The target is the SpoIIAA-like protein of Dielma fastidiosa.

Target sequence: MYLIDLVCFDDLSVKQCRIETEEAKDEFLVHCLFDERAVIGIGDSMFTAFQKLMDQLYSMHYGMNCQGAKQNAMQSAMAYASDKIYLLTLGQQAMKKDLVSMFEPVELTMYCRSDEQLEYAQQWLASL

Starting minibinder sequence: MSEFLKQFAEDLKRRGMNLVLLKGAVAKMMKSNAGVDPSKAESMTPEEIIRAAVKYAASPERAFKKLKTILLLPDEHQEELRRAVEEARS

Folding the sequences together gives this model.
Amino acid sequence: MYLIDLVCFDDLSVKQCRIETEEAKDEFLVHCLFDERAVIGIGDSMFTAFQKLMDQLYSMHYGMNCQGAKQNAMQSAMAYASDKIYLLTLGQQAMKKDLVSMFEPVELTMYCRSDEQLEYAQQWLASL
Amino acid sequence: MSEFLKQFAEDLKRRGMNLVLLKGAVAKMMKSNAGVDPSKAESMTPEEIIRAAVKYAASPERAFKKLKTILLLPDEHQEELRRAVEEARS
Repeated sequence: MYLIDLVCFDDLSVKQCRIETEEAKDEFLVHCLFDERAVIGIGDSMFTAFQKLMDQLYSMHYGMNCQGAKQNAMQSAMAYASDKIYLLTLGQQAMKKDLVSMFEPVELTMYCRSDEQLEYAQQWLASL
Repeated sequence: MSEFLKQFAEDLKRRGMNLVLLKGAVAKMMKSNAGVDPSKAESMTPEEIIRAAVKYAASPERAFKKLKTILLLPDEHQEELRRAVEEARS
């Protein structure tokens, strides 16, 4: 269970949400609970489930203040069930020091969608 | 194909971003290194795309580096990947 801030794009107000994760057979669920609502991302890995949640919140005009919402976040193929992601740096290989929990709270000033994370990862790969 | 690479293929099924990046890299290898229609990479299964990465890379070392990088492979698995790639090319 994690507590993170959601920031509303429209008025910059902040709400705290509770993040709960679940693994059910062949899929992962990431629940975001706030204002008596639940928004759920579902995917075949923890980070894919998180990305689905992030995109839904984005369409509702909310940004997530956590490490996994950063544009440079990417999960290892072999760590699909963990909460860990790498924060990619252009021109550099991913290193253990770049590994963080996607649910770790952090203030962000810019928010993105999962397709922008993919575009950044493509830039990163091209920079090596 | 070794059991290590088969397990990789199974894990890759669960990885949208890693799979997309790998297909893009393989498409480039197919075009640049072999003059093969790069659009064929899009329809490949995870097992096929890993085989293609090994086949169309300029060398086993290049295949290893590309797979290691795209999969964000932890250090403890890197030697196992290297061996599997070398065996697949021999």

Every structure and binding outcome here is computed, and none comes from a measurement.

In the first trial, changing the binder's Pro74 to Phe is predicted to be binding-neutral. This loop proline only grazes the target's Ser76 and Met78, whereas the phenyl ring rests against both. The added contact brings no clear benefit, so Pro74 stays.

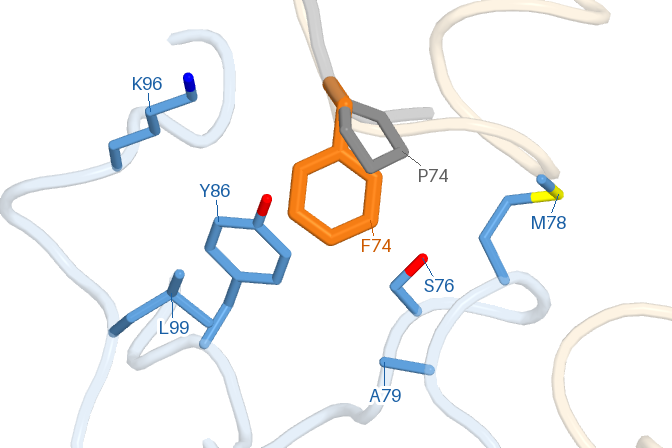
Pro74 to Phe near the target's Ser76 and Met78, with the old side chain gray, the new one orange and target residues blue. Here and below, any dashes link polar atoms that lie close in one sampled model; the description keeps to bonds found in a majority of the models.

The Leu21 to Arg variant's predicted engagement with the target fades sharply. Leucine, on the binder's second helix, lies against the target's Met74, Ala121 and Gln122, while the arginine variant cannot be placed with confidence. A long, charged side chain probably suits this largely nonpolar patch poorly, and leucine is kept.

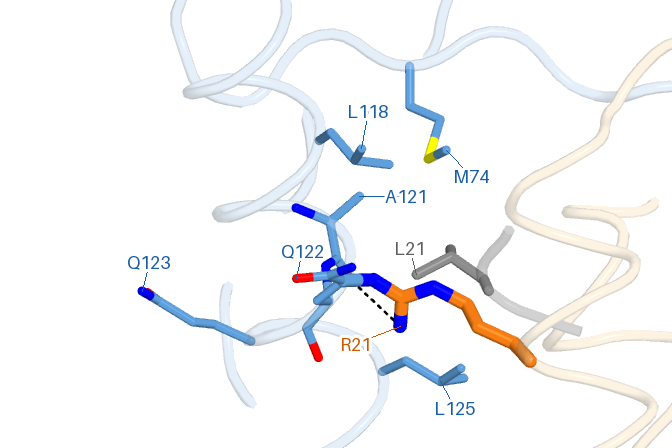
Leu21 to Arg among the target's Met74, Leu118, Ala121 and Gln122.

The binder with Asp75 to Glu is expected to bind more avidly than the best design so far. Neither side chain, on the sixth helix, makes a steady contact with the target, so the contacts do not explain the gain. Glu75 is carried forward.

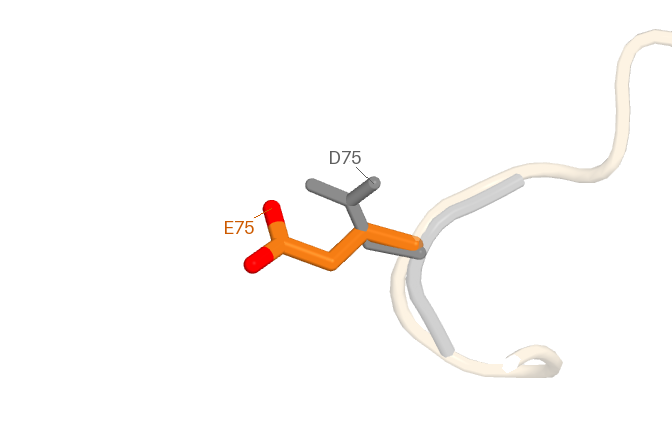
Asp75 to Glu, with no target residue close enough to be drawn.

With Asn18 to Ser, the modelled binder appears to bind less tightly. This second-helix asparagine forms a hydrogen bond to the backbone of the target's Gln75 and leans on its Ala77. Serine only brushes that loop, presumably because it is too short to make the same bond. Asn18 remains.

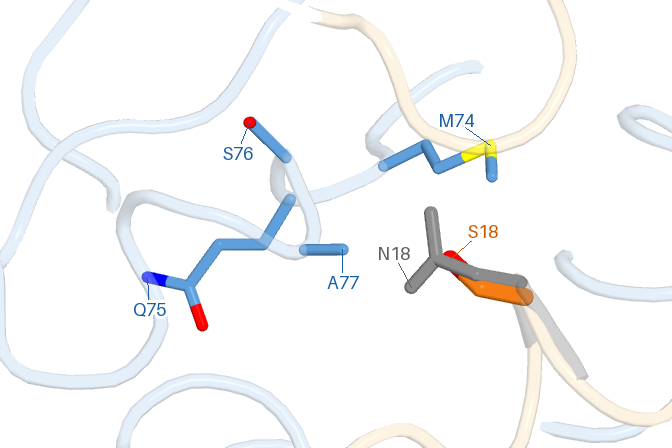
Asn18 to Ser beside the target's Met74, Gln75, Ser76 and Ala77.

With Leu71 to Ile installed, the design is predicted to be an inferior binder. Either residue, on the fifth helix, touches the target's Ala77 and uses its backbone to hydrogen-bond with Ser76 and Ala77. Elsewhere, the binder's Arg14 gains a bond to the target, but its Asn18 loses one, and its Phe8 and Thr69 lose packing. Branching near the backbone may shift how the binder sits, and the mutation is dropped.

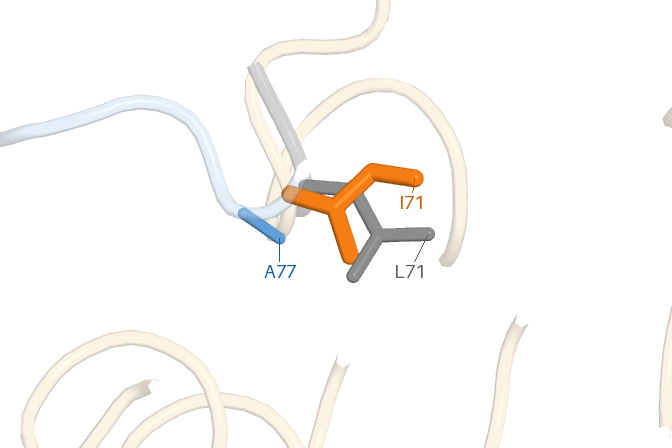
Leu71 to Ile next to the target's Ala77.

Arg15 to Ala is a large predicted gain for binding. In the best design so far, this loop arginine merely skims the target's Asp44. Alanine settles against the target's Ala77, and the binder's Met17 picks up a contact with the target's Gln117. Removing a bulky, underused side chain plausibly lets the surfaces fit more closely. Ala15 joins Glu75 in the design.

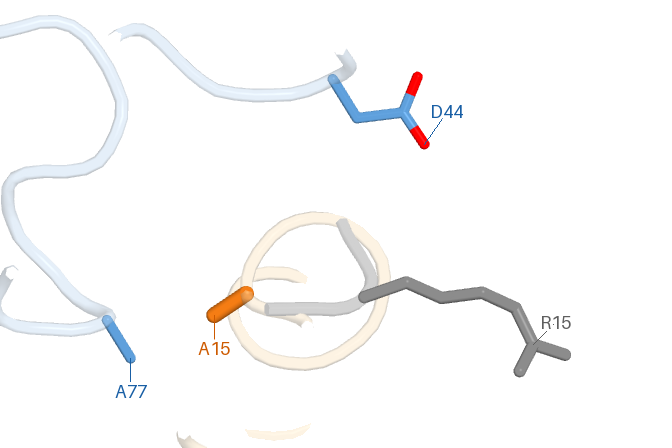
Arg15 to Ala near the target's Asp44 and Ala77.

The next variant combines Asp11 to Tyr, Arg14 to Lys and Leu72 to Gly, and its computed engagement falls steeply. On the first helix, Tyr11 touches more of the target, while Lys14 keeps the salt bridge to the target's Asp26 but lets go of Asp44. In the loop after the fifth helix, glycine gives up leucine's packing against the target's Met74, Gln75, Ser76, Tyr86 and Trp124, along with a backbone hydrogen bond. That vacancy is a likely cause, though the trial does not isolate it. None of the three is kept.

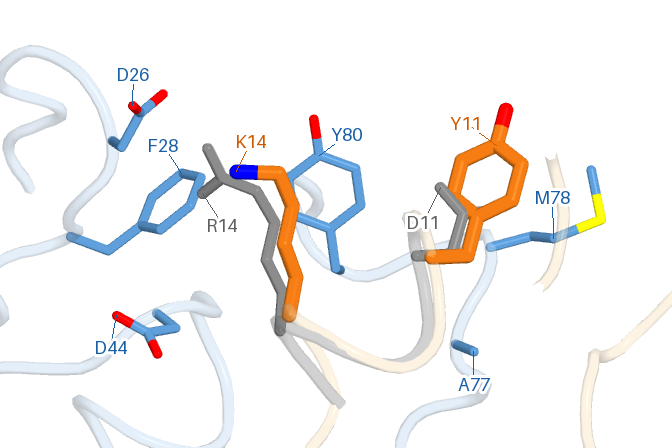
Arg14 to Lys and Asp11 to Tyr near the target's Asp26, Asp44, Met78 and Tyr80.

The binder with Met17 to Trp is expected to bind far less avidly than the best design so far. From the second helix, methionine reaches the target's Phe47, Met74, Gln117 and Leu118. Tryptophan meets only the target's Ser114 and Leu118, which suggests that its rigid rings cannot follow the path of the flexible chain. Met17 is retained.

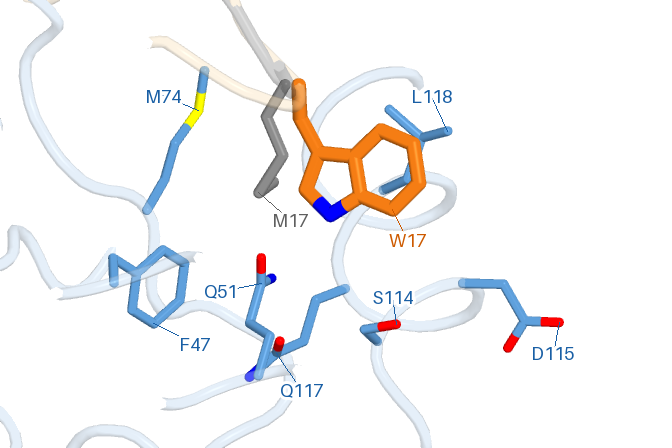
Met17 to Trp among the target's Phe47, Met74, Ser114, Gln117 and Leu118.

With Phe8 to Leu, Thr69 to Asn and Leu73 to Val, the modelled binder appears to bind more tightly. Leu8 on the first helix and Val73 in the loop both preserve contact with the target's Met78. On the fifth helix, Asn69 gives up threonine's hydrogen bond to the target's Gln93, stays against Trp124 and reaches Leu128. The binder's Phe4 and Asp11 also close in on the target's Met78, although its Arg14 loses a salt bridge and its Met17 loses some packing. No single mutation can take the credit, and all three are carried forward.

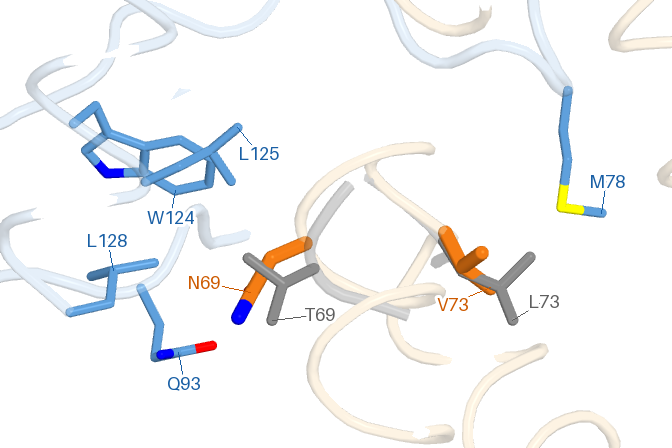
Thr69 to Asn and Leu73 to Val with the target's Met78, Gln93, Trp124 and Leu128.

With Val20 to Thr installed, the design is predicted to be an equivalent binder. The two side chains have nearly the same shape, and from the second helix both rest on the target's Leu118. A hydroxyl seems tolerable here but offers no advantage, so Val20 stays.

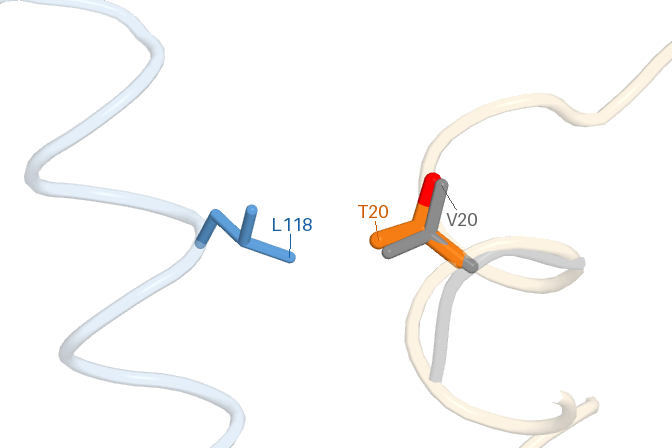
Val20 to Thr beside the target's Leu118.

Leu71 to Tyr is a predicted loss for binding. The backbone hydrogen bonds to the target's Ser76 and Ala77 persist, but the binder's Asp11 loses its packing against the target's Met78 and Tyr80. As with isoleucine, the cost seems to arise away from the mutated residue. Leucine is kept.

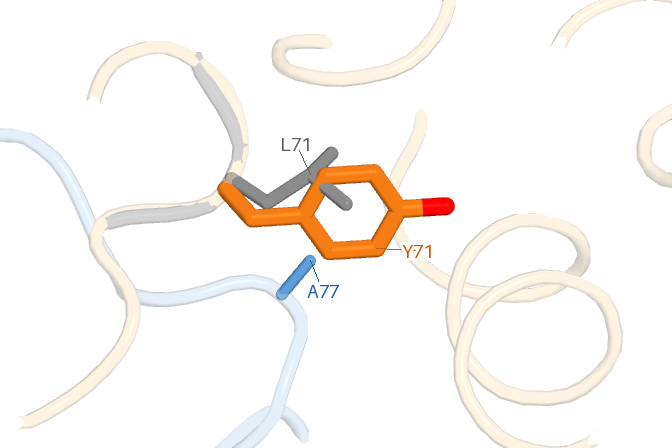
Leu71 to Tyr next to the target's Ala77.

For the variant with Leu21 to Glu, Asn69 to Gln and Pro74 to Asp, predicted engagement fades greatly. Glu21 forms a hydrogen bond to the target's Gln122 but abandons its Met74 and Leu118. Gln69 loses the target's Trp124, and Asp74 exchanges packing against the target's Met78 for a bond to Tyr86. Taken together, the new polar contacts seem a poor trade for the nonpolar ones, and the set is discarded.

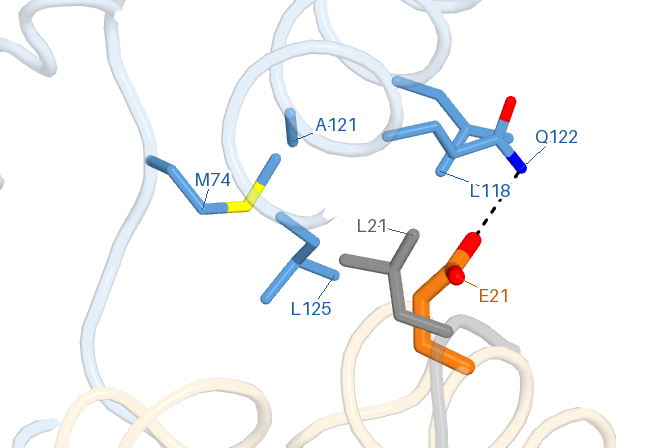
Leu21 to Glu among the target's Met74, Leu118, Gln122 and Leu125.

The binder with Leu8 to Glu, Asp11 to Glu and Leu71 to Lys is expected to bind much less avidly than the best design so far. Lys71 retains the backbone bonds, but Glu8 scarcely reaches the target's Met78, and Glu11 keeps that contact while losing the target's Tyr80. The binder's Phe4 and Val73 also come away from the methionine. Thinning the nonpolar cover around it may explain the drop, and none of these mutations is adopted.

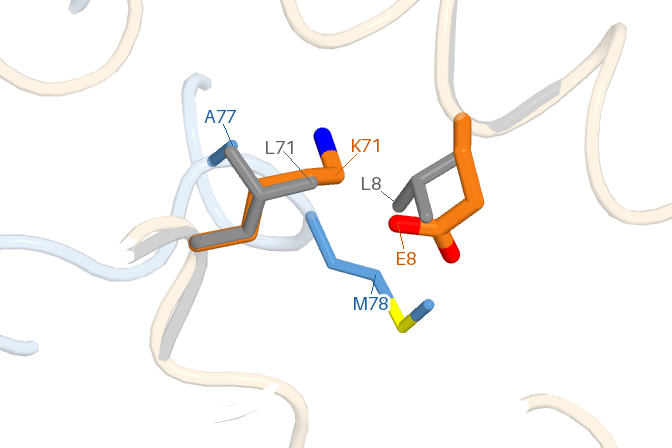
Leu71 to Lys and Leu8 to Glu near the target's Ala77 and Met78.

With Glu75 to Val, the modelled binder appears to bind about as tightly. Glutamate now lightly touches the target's Met95 and Lys96, while valine has no lasting contact. The negative charge therefore seems dispensable, but with nothing gained, Glu75 remains.

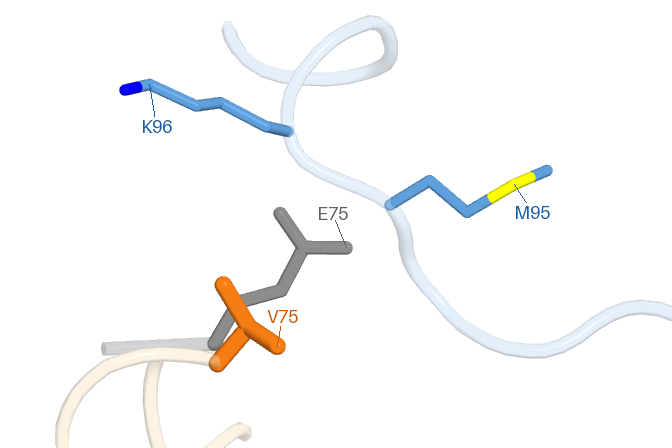
Glu75 to Val near the target's Met95 and Lys96.

With Asp11 to Glu, Leu71 to Ile and Glu75 to Pro installed, the design is predicted to be an equivalent binder. Glu11 holds the target's Met78 and Tyr80, and Pro75 makes no steady contact. Ile71 keeps the backbone bonds while its packing moves from the target's Ala77 to Met78. Isoleucine alone is unfavorable in an earlier design, so its effect may depend on the surrounding sequence. The best design so far is unchanged.

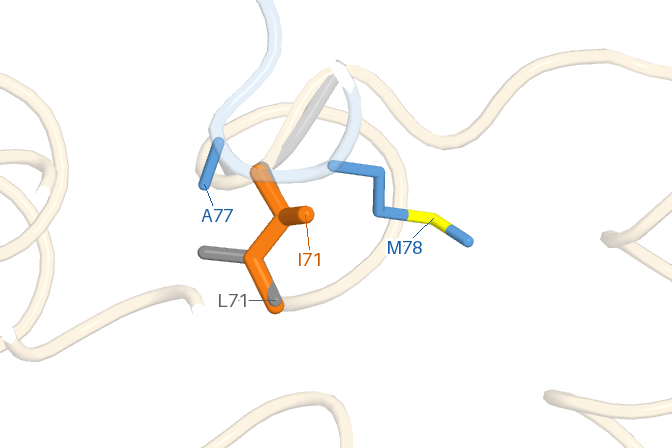
Leu71 to Ile beside the target's Ala77 and Met78.

The combination of Phe4 to Ile, Leu71 to Phe and His77 to Glu is a predicted loss for binding. Ile4, on the first helix, loses contact with the target's Met78, whereas Glu77, on the sixth, maintains it. Phe71 keeps its backbone bond to the target's Ala77 but not the one to Ser76. Either loss could contribute, and all three mutations are set aside.

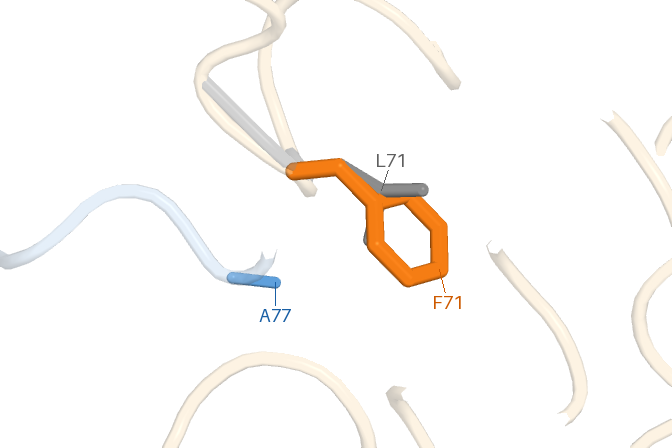
Leu71 to Phe next to the target's Ala77.

In the variant with Arg14 to Met, Ile70 to Phe and Leu72 to Phe, computed engagement weakens severely. Met14 preserves the packing but cannot make arginine's hydrogen bonds to the backbone of the target's Asp26 and Asp44. Phe70, on the fifth helix, still meets the target's Leu125, and Phe72 gains the target's Leu88 while losing Gln75. The binder's Val20, Leu21 and Asn69 each lose a contact, so the larger rings may wedge the surfaces apart, though the missing bonds could matter as much. The variant is not kept.

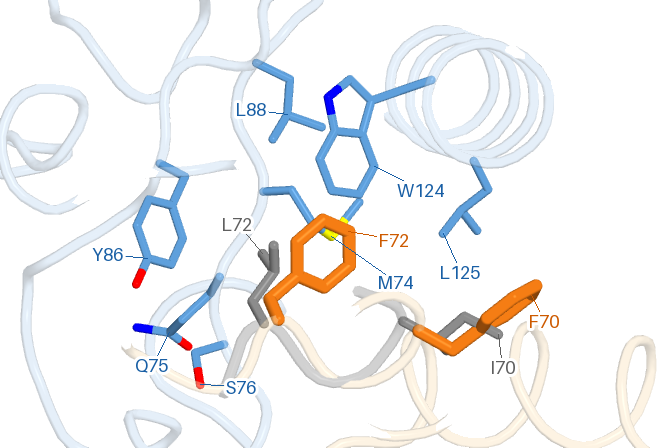
Leu72 to Phe and Ile70 to Phe among the target's Met74, Tyr86, Leu88, Trp124 and Leu125.

The best design overall carries Phe8 to Leu, Arg15 to Ala, Thr69 to Asn, Leu73 to Val and Asp75 to Glu, and it is predicted to bind far better than the starting design.

Final sequence: MSEFLKQLAEDLKRAGMNLVLLKGAVAKMMKSNAGVDPSKAESMTPEEIIRAAVKYAASPERAFKKLKNILLVPEEHQEELRRAVEEARS

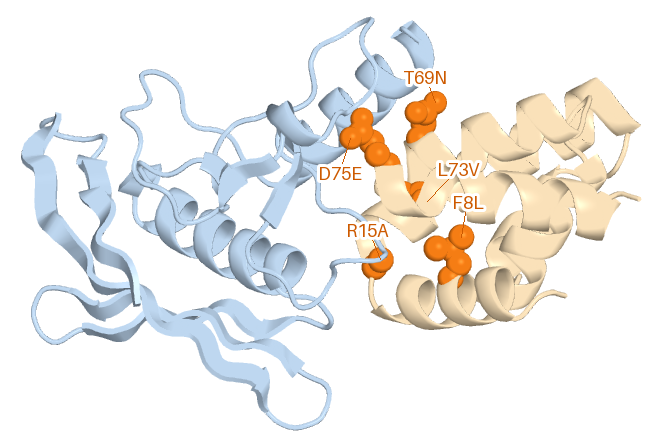
The whole final complex, with the target pale blue, the binder pale orange and the side chains that differ from the start as orange spheres.

The predictions favor a binder that covers this target's nonpolar surface with side chains of moderate size. Leu72 lies against the target's Met74, Tyr86 and Trp124, while the binder's Met17 and Leu21 share the target's Met74 and Leu118. Tryptophan at binder position 17 and arginine at 21 are strongly disfavored, as are the combinations that place glutamate at 21, or glycine or phenylalanine at 72. Around the target's Met78, the preferred design offers a largely nonpolar cover that includes its own Phe4, Leu8 and Val73.

The favored polar contacts mostly address the target's backbone. The binder's Asn18 reaches the target's Gln75 where serine falls short, and its Arg14 bonds to the target's Asp26 and Asp44, although that arginine is never tested alone. Binder position 71 holds the target's Ser76 and Ala77 through its own backbone, and no variant that replaces its leucine does better. Finally, the predictions prefer a small alanine to arginine at position 15 and glutamate to aspartate at 75, and they leave room for variation at 20, 74 and 75. Extra bulk or charge is best avoided wherever it displaces existing nonpolar packing.